Designing a minibinder against a DinB-like domain-containing protein

The target sequence, from a DinB-like domain-containing protein: MVLSELPSSEYNPFYQTYIMALGNVDLMEELKKGKDNFLTLLEQIPEEKLYYAYAEGKWSLAEVLVHVIDTERIFQYRALCIARNDKTPLPGFDQDTYVPYSNADNRSKKSLMEEYKAVRDSTIFLFNSFDEETIKRVGVASGSKMSVRALGFIISGHQAHHIRILRERYLP

The starting binder, 84 residues long: MSKRYSSPELDAFLDRAIAVVEAHREHPEQDDREDPNELGESLGEYNFEGYGVPDAVRAEYDRFLDENPDVSYDELIAFLKSFQ

Three parts of the starting binder met the site. Helix 1 lay against target Pro13, Phe14 and Gln16. The following loop reached target Tyr18 and a cluster of histidines (His67, His158, His161 and His162). Helix 2 covered target Thr17, Met20, Ala21 and Arg164, and its glutamates paired with target Lys58 and Arg169.

All structures and outcomes were computed rather than measured, with each change judged by how a predictive model rated the interface. Every step was made on the parent, meaning the best design so far.

1. Binder Leu43, which rested against target Thr17 from helix 2, was changed to Ile. Computed binding stayed about level, and the parent was kept. Ile43 only grazed Thr17, suggesting that a snug fit between these two side chains mattered little.

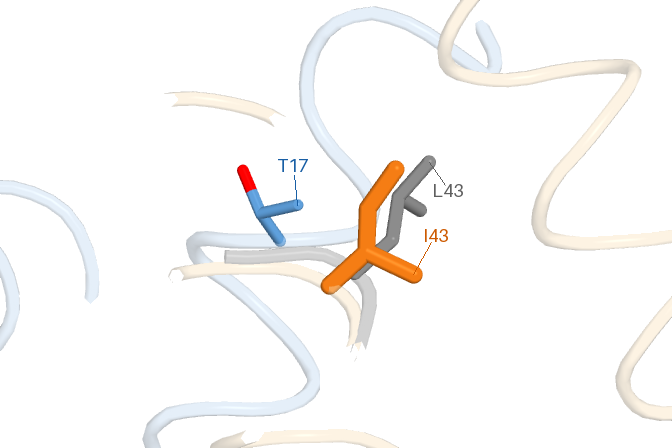
Leu43 to Ile beside target Thr17, with the old side chain in gray, the new one in orange and the target in blue. Dashes in these pictures mark polar contacts in a single prediction; the description keeps to bonds found in a majority of the models.

2. Two loop acids were changed, Glu29 to Asp and Asp31 to Leu. Glu29 had brushed target Phe93 and Asp94, while Asp31 had hydrogen-bonded to target Tyr15, formed a salt bridge with Arg78 and leaned on Phe93. The calculation showed no real preference, so neither change was kept. Asp29 had no steady partner, and Leu31 merely skimmed target His67 and Gln95. The polar contacts of Asp31 were apparently worth less than they looked.

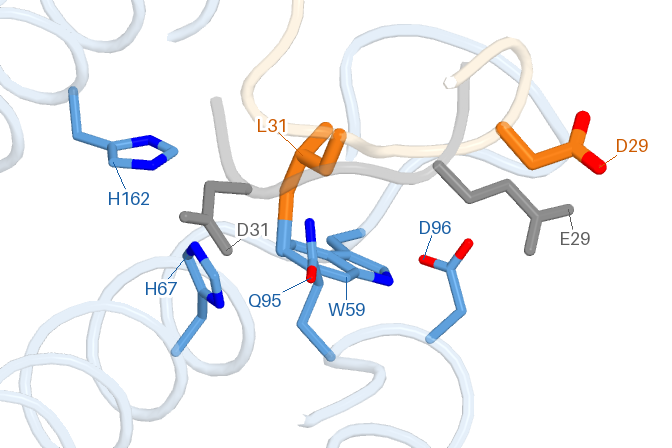
Glu29 to Asp and Asp31 to Leu, with target His67, Gln95 and Asp96.

3. Asp31 alone was changed to Ser, again removing the partner of target Tyr15, Arg78 and Phe93. The modelled interface improved, and Ser31 was carried forward. The serine made only glancing contact with target Phe14, but binder Glu29 gained a backbone-to-backbone hydrogen bond with target Asp96. A small polar residue may have let the loop settle more comfortably.

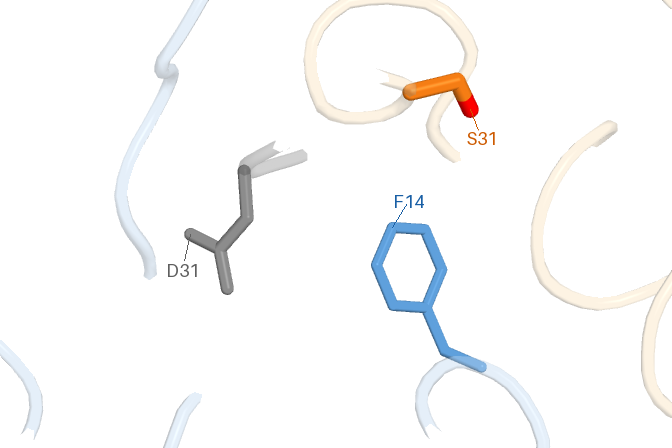
Asp31 to Ser near target Phe14.

4. This step combined His27 to Phe in the loop with Ser42 to Tyr in helix 2. His27 had lightly touched target Phe14, and Ser42 had hydrogen-bonded to target Arg164. Computed binding hardly moved, and the parent stood. Tyr42 lay against target Thr17 and Arg164, while Phe27 stayed peripheral. The added packing may have been offset by the loss of the backbone bond between binder Glu29 and target Asp96.

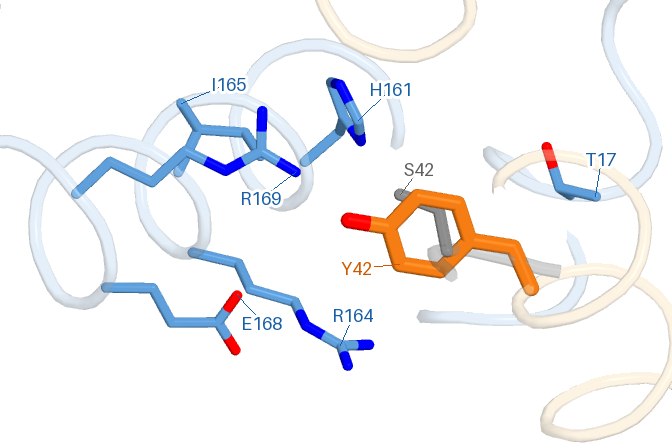
Ser42 to Tyr among target Thr17, His161 and Arg164.

5. Arg16 to Lys in helix 1 was paired with Arg33 to Asn in the loop. Arg16 had rested on target Gln16; Arg33 had hydrogen-bonded to target Gly57, Lys58 and Asp96 and lain against Trp59. The calculation favored the pair, which entered the parent. Lys16 now met target Met20, while Asn33 bonded to the backbone of target Gly57 and Trp59 and nestled against Lys58 and Trp59. A short amide plausibly suited that stretch of backbone, although the credit could not be divided between the changes.

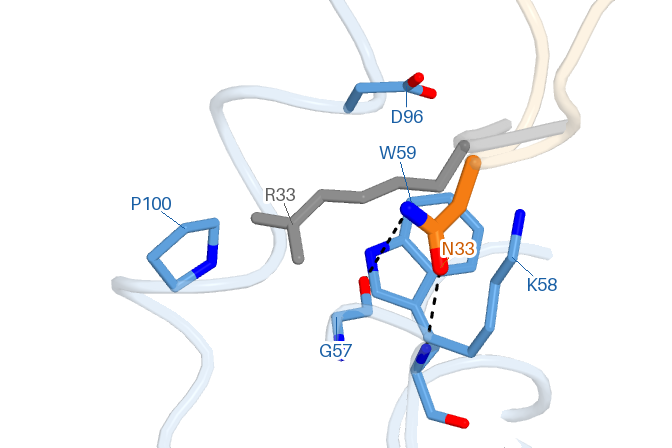
Arg33 to Asn beside target Gly57, Lys58 and Trp59.

6. Asn33, the partner of target Gly57 through Trp59, was changed to Phe, and Ser42, bonded to target Arg164, to Gln. Computed binding went down sharply, and both were dropped. Gln42 preserved the Arg164 bond, whereas Phe33 moved over to target Thr17 and His161. Position 33 was the likelier cause, since a phenyl ring cannot replace the hydrogen bonds of an amide.

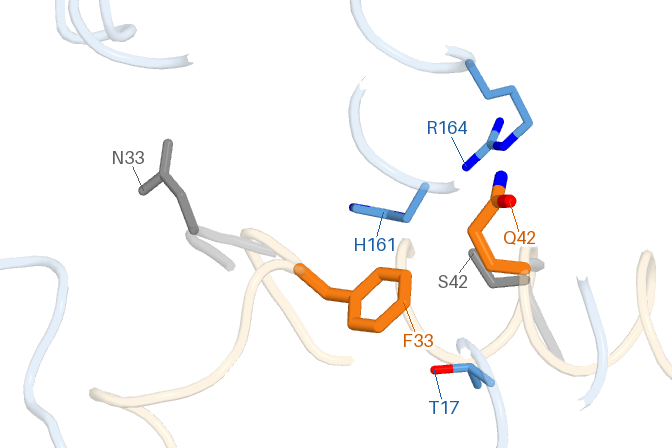
Asn33 to Phe and Ser42 to Gln, with target Thr17, His161 and Arg164.

7. The changes were His24 to Met in helix 1 and Glu34 to Ser in the loop. His24 had pressed on target Phe14 and hydrogen-bonded to its backbone, and Glu34 had bonded to target His161. The modelled interface deteriorated badly, leaving the parent in place. The binder took a different pose, with Met24 against target Pro13 and Phe14 and Ser34 lacking any steady contact. Either lost hydrogen bond might have helped to orient it.

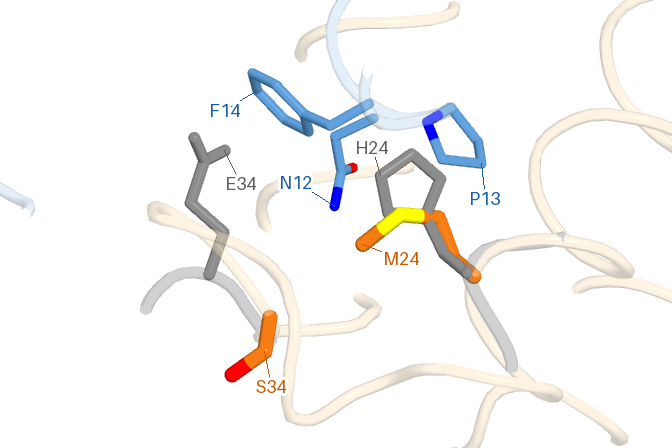
His24 to Met and Glu34 to Ser, with target Asn12, Pro13 and Phe14.

8. Glu34, the partner of target His161, was changed to Thr, and Tyr46 to Asn. From helix 2, Tyr46 had spanned target Thr17, Met20, Ala21, His161 and Arg164, hydrogen-bonding to the last two. This variant was strongly disfavored by the calculation and set aside. Asn46 reached only Ala21, and Thr34 scarcely met target Lys58 and His161. Losing the broad aromatic ring was probably costly, though the shorter residue at 34 may have contributed.

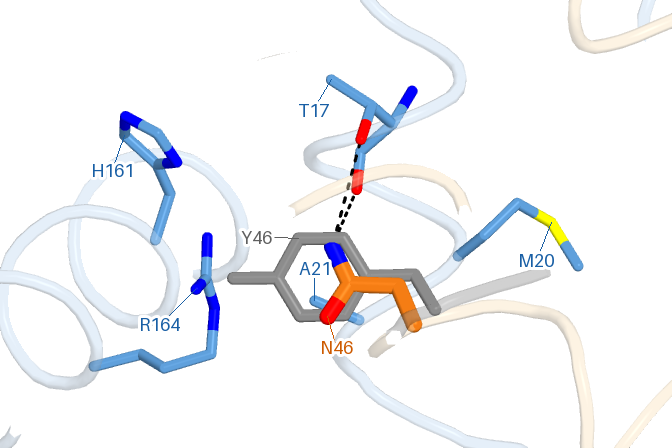
Tyr46 to Asn among target Thr17, Met20, Ala21, His161 and Arg164.

9. Two loop neighbors were changed, His27 to Leu and Pro28 to Ile. They had only brushed target Phe14 and Asp96, respectively. Computed binding fell steeply, and the parent was retained. The variant could not be placed reliably on the target, so contacts offered no explanation. Since His27 had been replaced without net cost in step 4, one possibility was that the rigid proline shaped the loop.

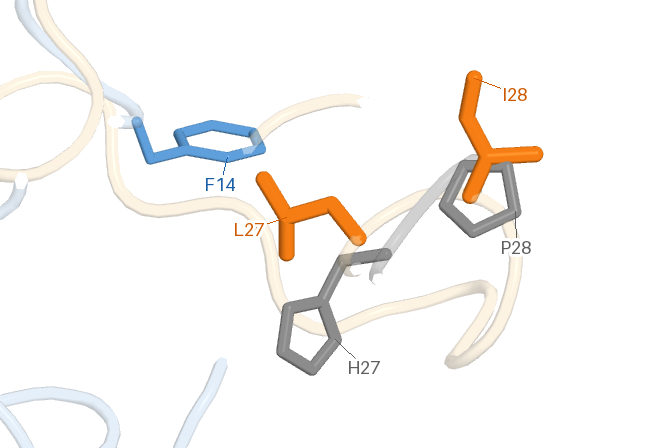
His27 to Leu and Pro28 to Ile, overlaid on the parent's pose near target Phe14.

10. Asn33 to Asp and Glu34 to Leu altered the residues that held the target's Gly57 to Trp59 segment and His161. The calculation heavily disfavored them, and neither was kept. Asp33 formed a salt bridge with target Lys58 but gave up the bonds to Gly57 and Trp59, and Leu34 touched His161 without a hydrogen bond. Unlike Asn, a charged Asp side chain cannot donate hydrogen bonds, which may explain part of the loss.

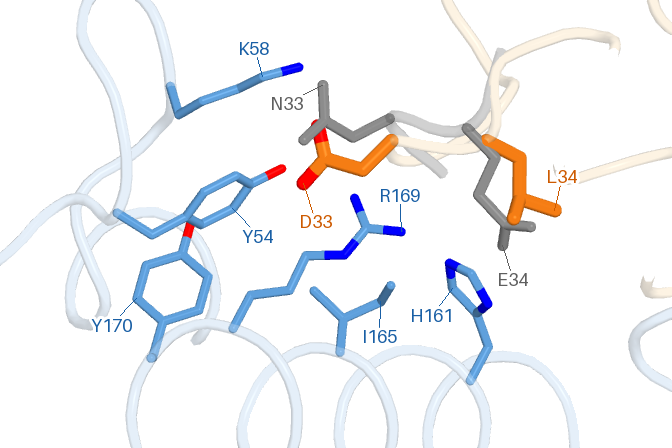
Asn33 to Asp and Glu34 to Leu, with target Lys58, His161 and Arg169.

11. Val20 to Tyr replaced a helix 1 contact with target Gln16, and Tyr46 to Ile replaced the ring reaching from target Met20 across to His161. The modelled interface deteriorated greatly, so the parent remained. Tyr20 met target Phe14 and hydrogen-bonded to Thr17, while Ile46 kept only target Ala21 and Arg164. Read alongside step 8, this suggested that position 46 needed the reach and hydroxyl of tyrosine, although neither step isolated it.

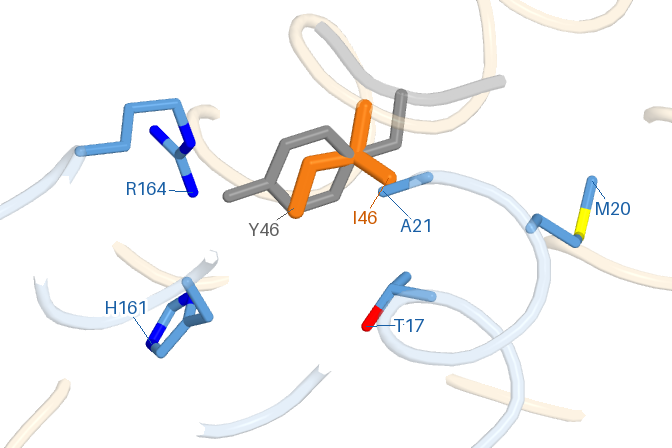
Tyr46 to Ile among target Thr17, Met20, Ala21, His161 and Arg164.

12. Lys16 was changed back to Arg, and Asn47 in helix 2 to Met. Both old residues had lain against target Met20. Computed binding went up, and this variant became the parent. Arg16 rested on target Pro13 and Gln16 and hydrogen-bonded to the latter, while Met47 covered Gln16 and Met20. A flexible nonpolar side chain is a natural neighbor for methionine, but either change could have supplied the gain.

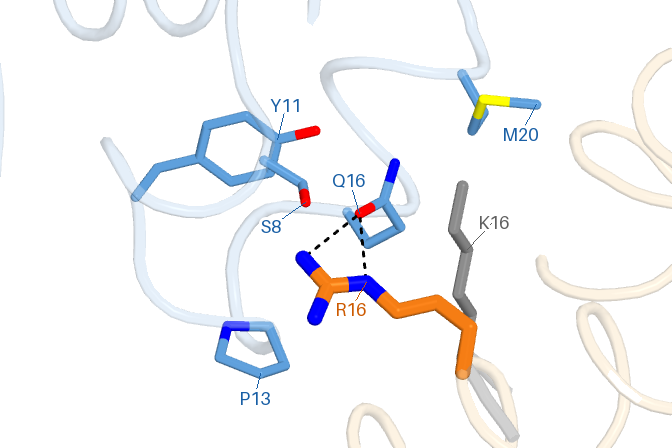
Lys16 to Arg near target Pro13, Gln16 and Met20.

13. Gln30 and Glu34 were both changed to Leu. Gln30 had contacted target Phe14 and Phe93, with a backbone bond to Gln95, and Glu34 had bonded to target His161. A large drop in computed binding followed, and the pair was discarded. Leu30 retained Phe14 and Gln95, while Leu34 turned to target Ile165. Binder Glu29 also lost its backbone bond to target Asp96. Nonpolar contact seemed a poor substitute for this loop's hydrogen bonds.

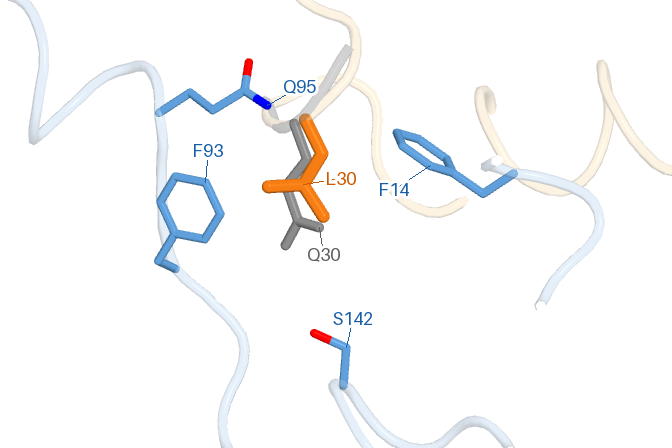
Gln30 to Leu among target Phe14, Phe93, Gln95 and Ser142.

14. Asp35, a loop residue just within reach of target Lys58, was changed to Pro. The calculation strongly disfavored it, and Asp stayed. Pro35 made no steady target contact, and binder Glu29 lost its backbone bonds to target Gln95 and Asp96. Proline restricts the backbone and lacks an amide hydrogen, so it probably disturbed the loop several residues away.

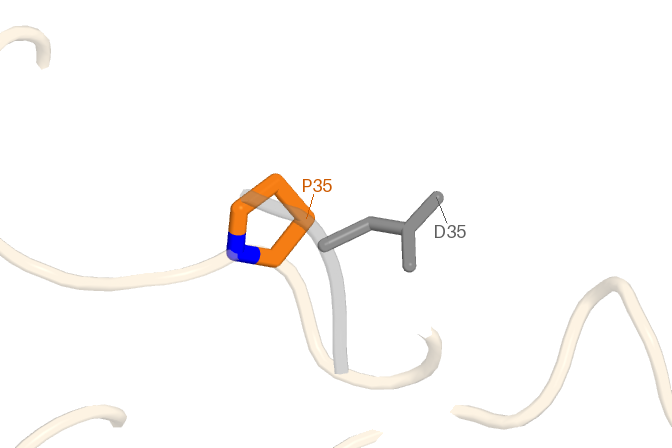
Asp35 to Pro, with no target residue close enough to be drawn.

15. Glu29 was changed to Leu. It had lain against target Asp94 and Asp96, pairing its backbone with that of Gln95 and Asp96. The modelled interface deteriorated, and the change was not kept. The pose shifted, Leu29 only grazed Asp96, and binder Gln30 lost its hold on target Phe14 and Phe93. A polar side chain may have suited this polar patch better and helped position the backbone.

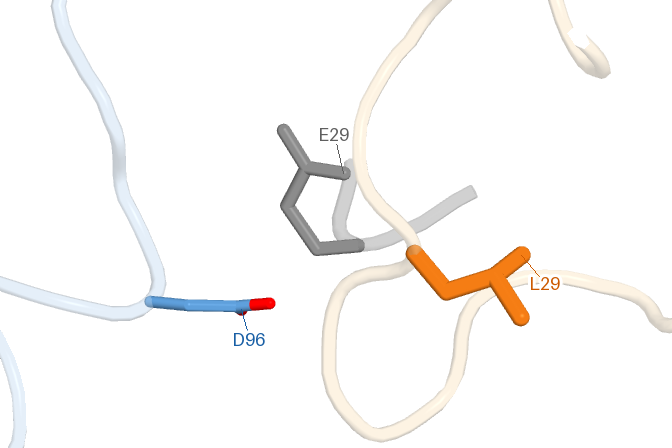
Glu29 to Leu beside target Asp96.

The best design of the series came from step 12: MSKRYSSPELDAFLDRAIAVVEAHREHPEQSDNEDPNELGESLGEYMFEGYGVPDAVRAEYDRFLDENPDVSYDELIAFLKSFQ

It differed from the start by Asp31 to Ser, Arg33 to Asn and Asn47 to Met. Its interface was confidently predicted, and the calculation favored it over the start by a wide margin.

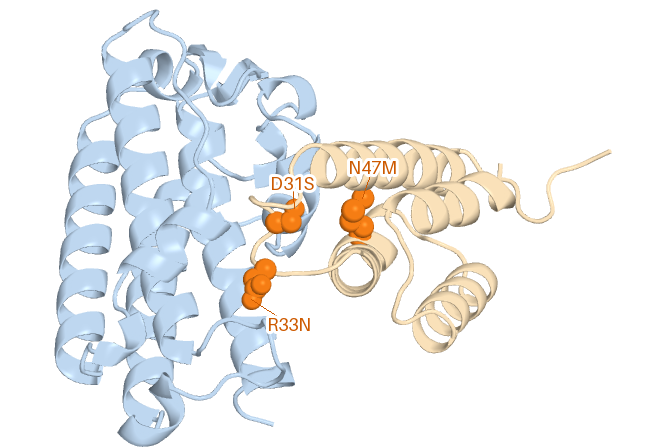
The final complex, with the target in pale blue, the binder in pale orange and side chains that differ from the start as orange spheres.

Against this target, the predictions favored a polar binder loop between two closely fitted helices. In the loop, that meant a small Ser31, an Asn33 amide facing the target backbone at Gly57 and Trp59, and Glu29 and Gln30 aligned along target Phe93 to Asp96. Binder Asp32 bonded to target Tyr18, His67 and His158, but was never varied. Every variant lacking Glu34, the hydrogen-bond partner of target His161, was strongly disfavored, though each carried a second change.

On the binder's helices, the favored design had His24 against target Phe14, a large aromatic Tyr46 bridging target Met20 and Arg164, and the long side chains of Arg16 and Met47 around target Gln16. Binder Glu38 and Glu41, also untested, complemented the positive patch of target Lys58 and Arg169. The predictions argued against proline at 35 and leucine at 29. With less certainty, because the changes came in pairs, they also argued against removing Pro28, shrinking Tyr46 or trading the hydrogen bonds at 24, 33 and 34 for nonpolar contact.